Researcher: The binder covers the N-terminal strands and loops of an antibiotic acetyltransferase from Roseburia inulinivorans, and reaches a nearby helix and loop.

The target sequence is: MVEVGDFTYGVPQINFIGHKNAYISIGRFCSFANGVKLFAGGEHHKEYVSTYPFSMFFNGRYKVGTHAEAKGPIIIGNDVWFGADAKVMSGVTIGDGAIIGAGAVVAKNIPPYAIVAGNPAKIISFRFDDETIKRLLDIKWWNWDYSMLDKAVPYIQSSNMEGLFSLYGCYTN

The starting minibinder, 66 residues long, is: MLDNEYTIIEEPEEPAKSWEFRVRIGDVERDVVVELEEPSHVAKLNVTYPAGGESLRVELIGASAN

Predicted structure:
Amino acid sequence: MVEVGDFTYGVPQINFIGHKNAYISIGRFCSFANGVKLFAGGEHHKEYVSTYPFSMFFNGRYKVGTHAEAKGPIIIGNDVWFGADAKVMSGVTIGDGAIIGAGAVVAKNIPPYAIVAGNPAKIISFRFDDETIKRLLDIKWWNWDYSMLDKAVPYIQSSNMEGLFSLYGCYTN
Amino acid sequence: MLDNEYTIIEEPEEPAKSWEFRVRIGDVERDVVVELEEPSHVAKLNVTYPAGGESLRVELIGASAN
């Protein structure tokens, strides 16, 4: 199963949602560039003598074990930006506000507001300091309705953090 | 932005000729059946809808070799 929140846009390829433990959750306000692929399953058994899926072929001659599974769900938060041709492996959680660099291969959990790149993907930096990240995660502006967003968007689509944090004077959500 | 396009690629444990997906776009839900001439280990579903704030849910709910 795959679920995608409101306002998320793009053209990602999603693989193997019908596999056991295959699940993808994508939050709100995510941006997918072209060529992004999410692998919810299709993991061959590296612990078996062979990685070949005998139970899948040979017209049922070899009906033992399983041939492919998921390592766990893919959980993508809110306000995540994926660069072109990025890939995400099963069992990965990507925190809110992260940036996934073009061509990155994400095989490990990504903390909120991290910028990652490479294969395997590694943290290059964070978008903001720890206090700013904490405040953004507390207010969760991606859950605001239109009545709040209509006033907030001028700050959200800017670098004016102080303006955003002062707009409603609320840290309790 | 023009349209959202989600490409779903499935590889079942068994080859199948008939594939059933449950697709919800916003508040509208439909079941979609893909029928193949021969059993296949791979099925592909493209879901295209206007970009503009709708949520998406896609679930493989059945596959049959019939």

How do they meet?

Modeller: The binder's first and fifth strands form backbone hydrogen bonds with the target, while their side chains pack against it. Every structure and outcome here is predicted, and none comes from measurement.

Researcher: Binder Glu13 touches target His67, while binder Val58 pairs with target Val2 and packs against it and Ile17. Is Glu13→His with Val58→Lys tolerated without loss of affinity?

Modeller: No, predicted affinity falls sharply, so the start remains the running best. No reliable binding pose emerges. Lysine's charge may suit those hydrophobic neighbours poorly, but the swaps aren't separated.

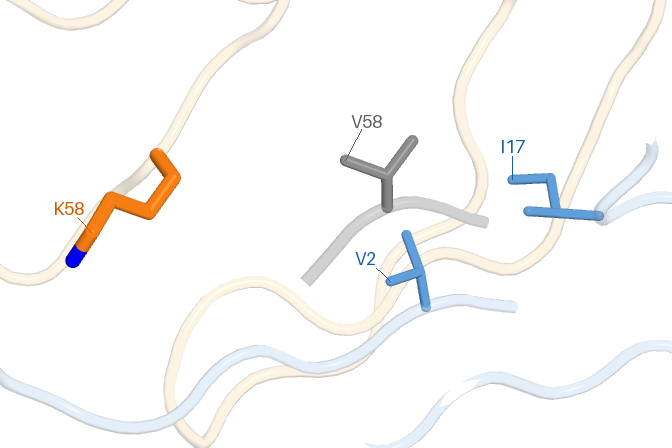
Val58→Lys is overlaid on the earlier pose, with the old side chain gray, the new one orange, and target Val2 and Ile17 blue. Dashes in these pictures mark polar contacts in a single prediction; some don't hold up in repeat predictions, and the text doesn't count them.

Researcher: Binder Ile8, Leu56 and Leu60 touch target Ile17, Val4 and Gly18, respectively. How do Ile8→Leu, Leu56→Ile and Leu60→Ile together change affinity?

Modeller: They probably lower it greatly, and are dropped. The mutant cannot be placed confidently. All three swaps preserve hydrophobicity, so branching may matter at one or more sites.

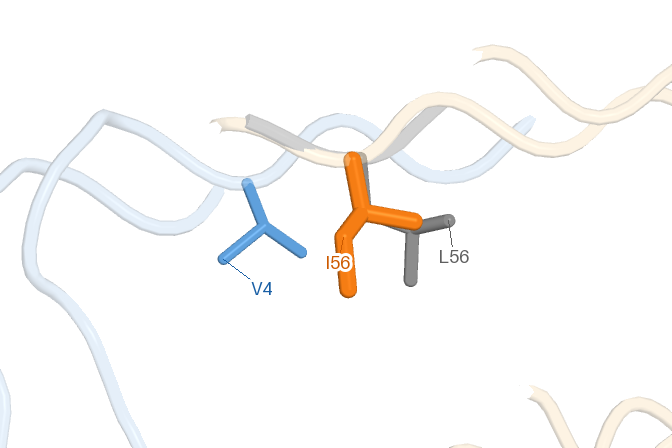
Leu56→Ile is shown beside target Val4.

Researcher: Binder Thr7 pairs with target Pro12 and Ile14. Binder His41 bonds to target Met56's backbone and touches Phe57. Is binding diminished with Thr7→Val and His41→Leu?

Modeller: Yes, predicted binding is diminished, so neither stays. Both still pack, but the hydrogen bonds to target Pro12 and Met56 vanish, along with others to Gly10 and Ile17. Those losses probably contribute.

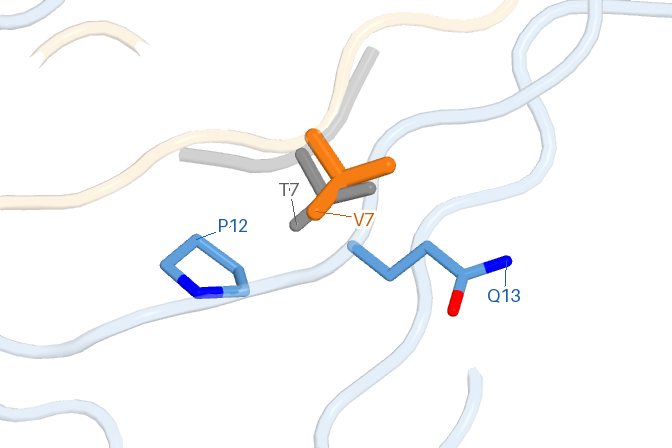
Thr7→Val is shown with target Pro12 and Gln13.

Researcher: Binder Tyr6 sits against target Val4, Pro12 and Ile14. Should I worry that Tyr6→Phe might wreck binding?

Modeller: Yes, binding is predicted to worsen greatly, and the start stands. No dependable pose emerges, so contacts cannot explain why removing the hydroxyl hurts here.

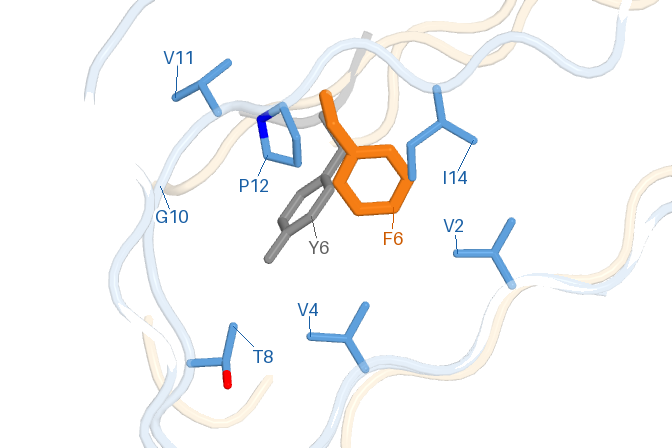
Tyr6→Phe is shown among target residues including Val4, Pro12 and Ile14.

Researcher: Binder Glu10 touches target Phe16 and bonds to the backbone of Ile17 and Gly18. Binder loop residue Glu54 grazes target Gly5 and Asp6. Could Glu10→Val with Glu54→Leu cost some grip?

Modeller: No, the predicted grip tightens, making this the running best. Val10 packs against target Phe16 without the old bonds, Leu54 makes only glancing contact, and binder Gly52 gains a backbone bond with target Phe7. Valine's strand preference might help, as might removing a negative charge near target Asp6.

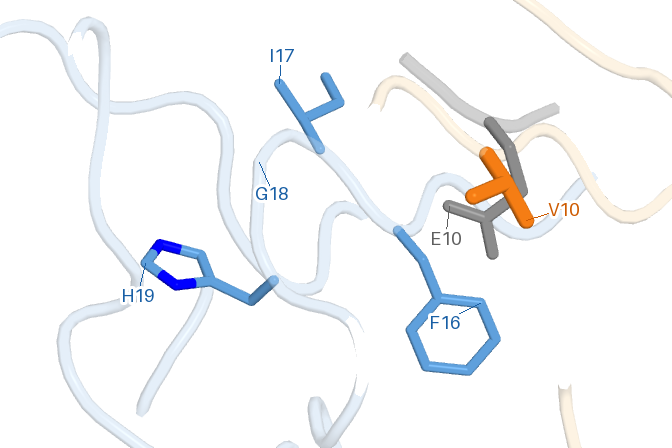
Glu10→Val is shown with target Phe16, Ile17, Gly18 and His19.

Researcher: Binder Asn4 bonds to the backbone of target Thr8 and Gly10 and touches Tyr9. Is Asn4→Ile tolerated?

Modeller: No, much of the predicted affinity is lost, so asparagine stays. Isoleucine still touches target Tyr9, but its side chain cannot hydrogen-bond. Backbone pairing with target Gly10 and Phe7 also goes, apparently outweighing a new salt bridge from binder Glu14 to target Lys63.

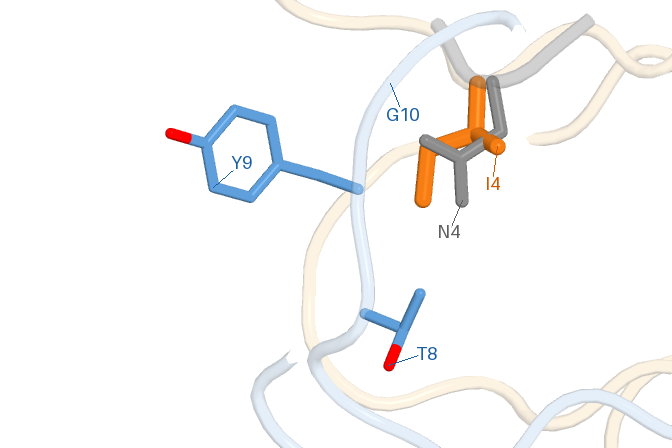
Asn4→Ile is shown with target Thr8, Tyr9 and Gly10.

Researcher: On the binder's fifth strand, Leu56 and Val58 pair with target Val4 and Val2. What do Leu56→Phe and Val58→Glu do to affinity?

Modeller: They probably lower it steeply, and both are discarded. There is no trustworthy pose. Extra bulk or charge beside the target's valines could disturb the pairing.

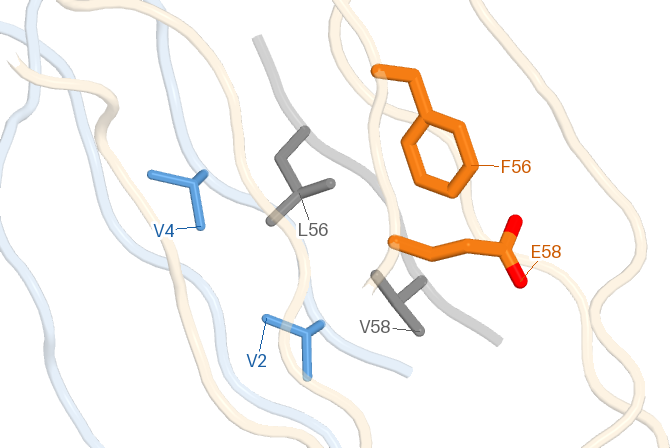
Leu56→Phe and Val58→Glu are overlaid on the earlier pose beside target Val2 and Val4.

Researcher: Binder Leu54 brushes target Gly5, Asp6 and Phe7, and binder Ser55 rests against that glycine. Is binding diminished with Leu54→Asn and Ser55→Val?

Modeller: Yes, severely in the prediction, so the running best stands. Val55 gains packing and a backbone bond to target Asp6, but binder Gly52 loses its bond with target Phe7. The loop may adopt a less suitable shape.

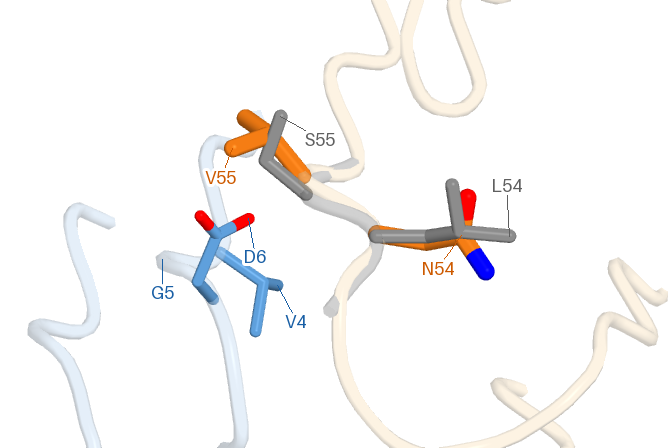
Ser55→Val and Leu54→Asn are shown with target Val4, Gly5 and Asp6.

Researcher: Binder Tyr6 still touches target Val4, Pro12 and Ile14. Should I worry about Tyr6→Phe now that the binder carries Val10 and Leu54?

Modeller: No, here it is predicted to enhance binding, giving a new running best. Phenylalanine keeps the same hydrophobic partners. Since the identical swap hurt the starting design, its effect seems to depend on the earlier swaps, though the contacts don't show why.

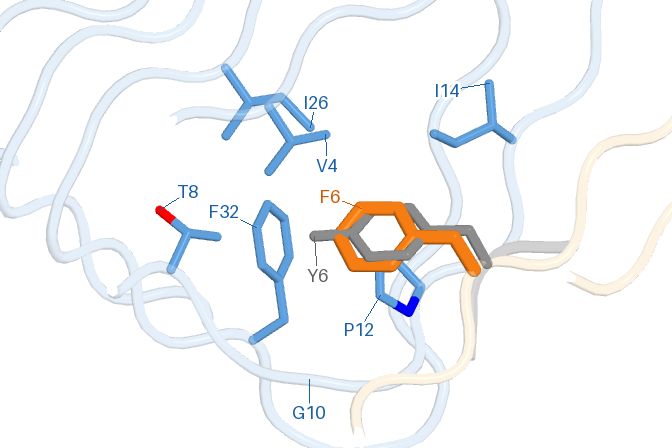
Tyr6→Phe is shown among target residues including Val4, Pro12, Ile14, Ile26 and Phe32.

Researcher: Binder Val58 pairs with target Val2. Could Val58→Tyr weaken the grip?

Modeller: Yes, the modelled grip loosens drastically, so valine stays. No convincing pose remains. A large ring probably fits poorly where compact valine supports strand pairing.

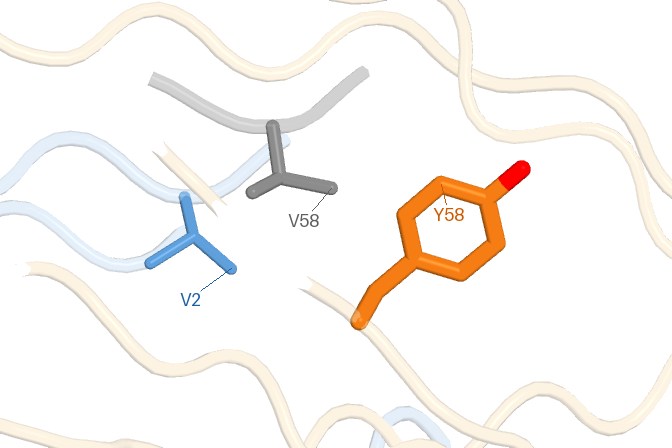
Val58→Tyr is overlaid on the earlier pose beside target Val2.

Researcher: Binder Leu56 both pairs with and packs against target Val4. Is Leu56→Phe tolerated alone?

Modeller: No, computed affinity drops sharply, and leucine stays. Phenylalanine keeps both contacts, but binder Asn4 loses its bond to target Thr8, which bonds to binder Tyr49 instead. Target Phe7 switches from binder Gly52 to Gly53. The ring may push its surroundings into a poorer arrangement.

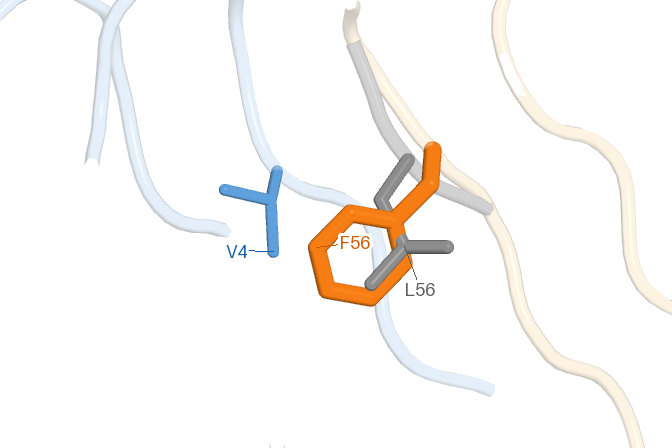
Leu56→Phe is shown beside target Val4.

Researcher: Binder Asp3 has no lasting contact, Thr7 pairs with target Pro12 and Ile14, and binder Tyr49 grazes target Val4. How do Asp3→Phe, Thr7→Tyr and Tyr49→Asp change affinity?

Modeller: They probably lower it greatly, so none is kept. Phe3 reaches target Val11, Tyr7 preserves the pairing, and Asp49 makes no stable contact. Binder Asn4 loses its bond to target Gly10, which may contribute, but no single swap can be blamed.

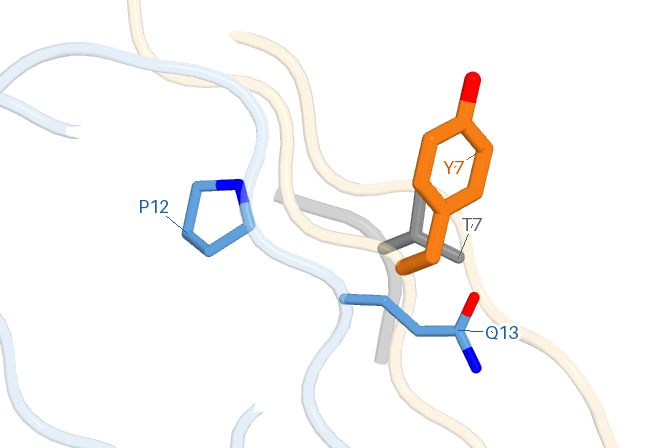
Thr7→Tyr is shown with target Pro12 and Gln13.

Researcher: Binder Asn4 bonds to target Thr8 and Gly10, binder Glu13 touches target His67, and binder Leu60 now lacks a regular partner. Do Asn4→Val, Glu13→Gln and Leu60→Gln diminish binding?

Modeller: Yes, predicted binding is far weaker, and the mutant is dropped. It has no reliable pose. Losing asparagine's hydrogen bonds is a plausible cause, as with isoleucine, although the other swaps may contribute.

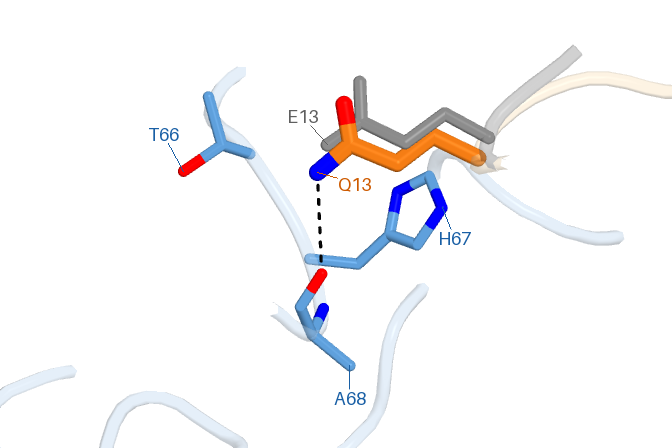
Glu13→Gln is shown with target Thr66, His67 and Ala68.

Researcher: Binder Asn4 holds those same bonds, Ile9 pairs with target Ile14 and Phe16, and binder Glu11 pairs with target Phe16 and Gly18. Should I worry about Asn4→Asp, Ile9→Leu and Glu11→Asp?

Modeller: Yes, binding is predicted to worsen greatly, so the running best stands. Leu9 still pairs and Asp11 reaches target His19 and His67, but Asp4 only skims the surface. Backbone bonds to target Gly10 and Phe7 disappear. Aspartate lacks asparagine's side-chain hydrogen-bond donor, which may release this end of the strand.

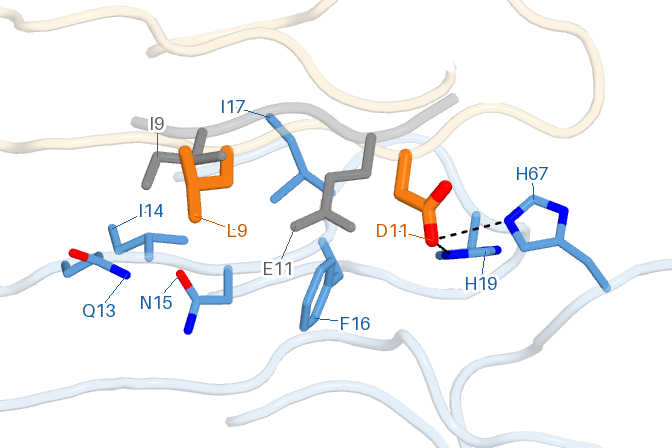
Glu11→Asp and Ile9→Leu are shown with target Gln13 through Ile17, His19 and His67.

Researcher: Binder Leu2 has no persistent contact, Glu5 pairs with target Gly10 and touches Val11, and binder Glu59 grazes target Met1. Could Leu2→Met, Glu5→Lys and Glu59→Arg cost some grip?

Modeller: No, the predicted grip stays about the same, and the swaps aren't carried forward. Met2 and Arg59 pack against target Tyr9 and Met1 without evident net benefit. Lys5 keeps glutamate's contacts, probably because they don't depend on charge.

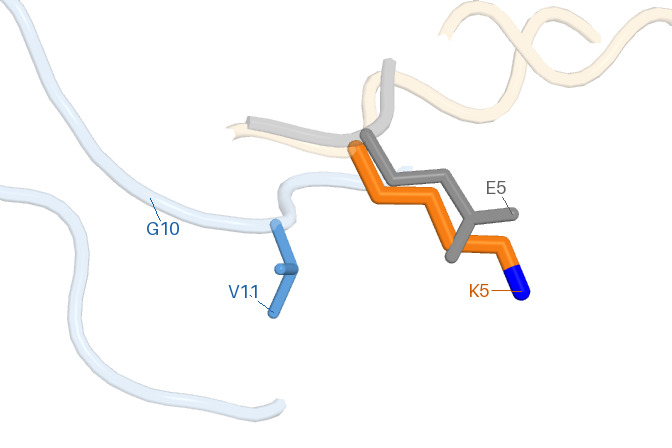
Glu5→Lys is shown with target Gly10 and Val11.

Researcher: Binder Asp3 still has no regular target partner. Is Asp3→Leu tolerated?

Modeller: Yes, with predicted affinity about unchanged, so the running best keeps aspartate. Leucine finds no partner either, which probably explains the indifference.

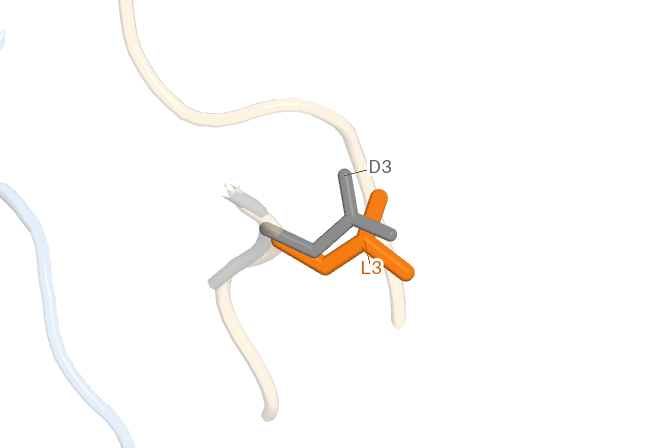
Asp3→Leu is shown with no target residue near enough to draw.

Researcher: Binder Glu5 contacts target Gly10 and Val11. In the binder's loops, Pro12 lacks a stable contact and Ala51 brushes target Tyr9. How do Glu5→Arg, Pro12→Ala and Ala51→Arg change affinity?

Modeller: They probably raise it, and this becomes the running best. Arg5 keeps the old contacts, Ala12 grazes target Met56, and Arg51 packs against target Tyr9. A long arginine lying against an aromatic residue could help, but no swap is isolated.

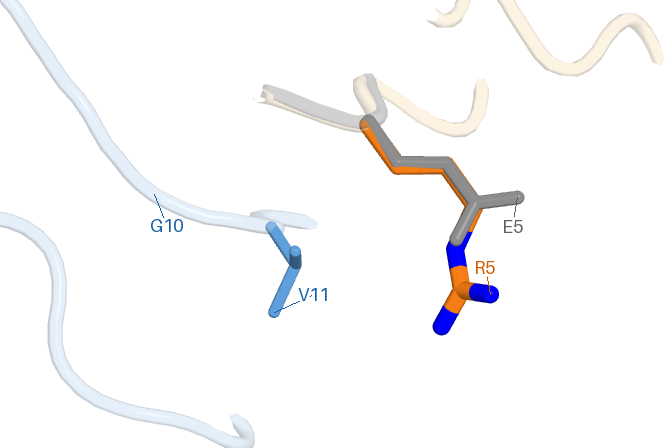
Glu5→Arg is shown with target Gly10 and Val11.

Researcher: Which design is best overall?

Modeller: That last mutant, carrying Glu5→Arg, Tyr6→Phe, Glu10→Val, Pro12→Ala, Ala51→Arg and Glu54→Leu. It is predicted to bind far better than the start, with a confidently modelled interface.

Its sequence is: MLDNRFTIIVEAEEPAKSWEFRVRIGDVERDVVVELEEPSHVAKLNVTYPRGGLSLRVELIGASAN

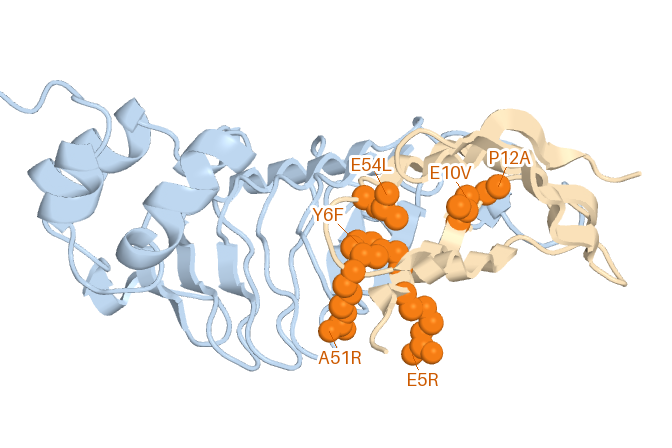
The final complex shows the target in pale blue and the binder in pale orange, with side chains that differ from the start as orange spheres.

Researcher: So what does this target want from a binder?

Modeller: The predictions favor backbone pairing along two binder strands. Positions 5, 7, 9 and 11 follow the target from Gly10 to Phe16, while positions 56 and 58 pair with target Val4 and Val2. Binder Gly52 adds a bond to target Phe7.

For binder side chains, they favor asparagine at 4 to bond with the target's backbone, and an aromatic ring at 6 against target Val4, Pro12 and Ile14. Phenylalanine is preferred there only after the binder gains hydrophobic Val10 and Leu54. Leucine at 56 and valine at 58 suit the target's valines, and binder Arg5, Ala12 and Arg51 are favored as a group.

They argue against aromatic bulk at 56 or 58 and against losing the amide at 4. Charge at 58 also looks risky, though it appears only alongside other swaps. Extra contacts elsewhere are not expected to make up for disturbing the hydrogen bonds to target Thr8 and Gly10.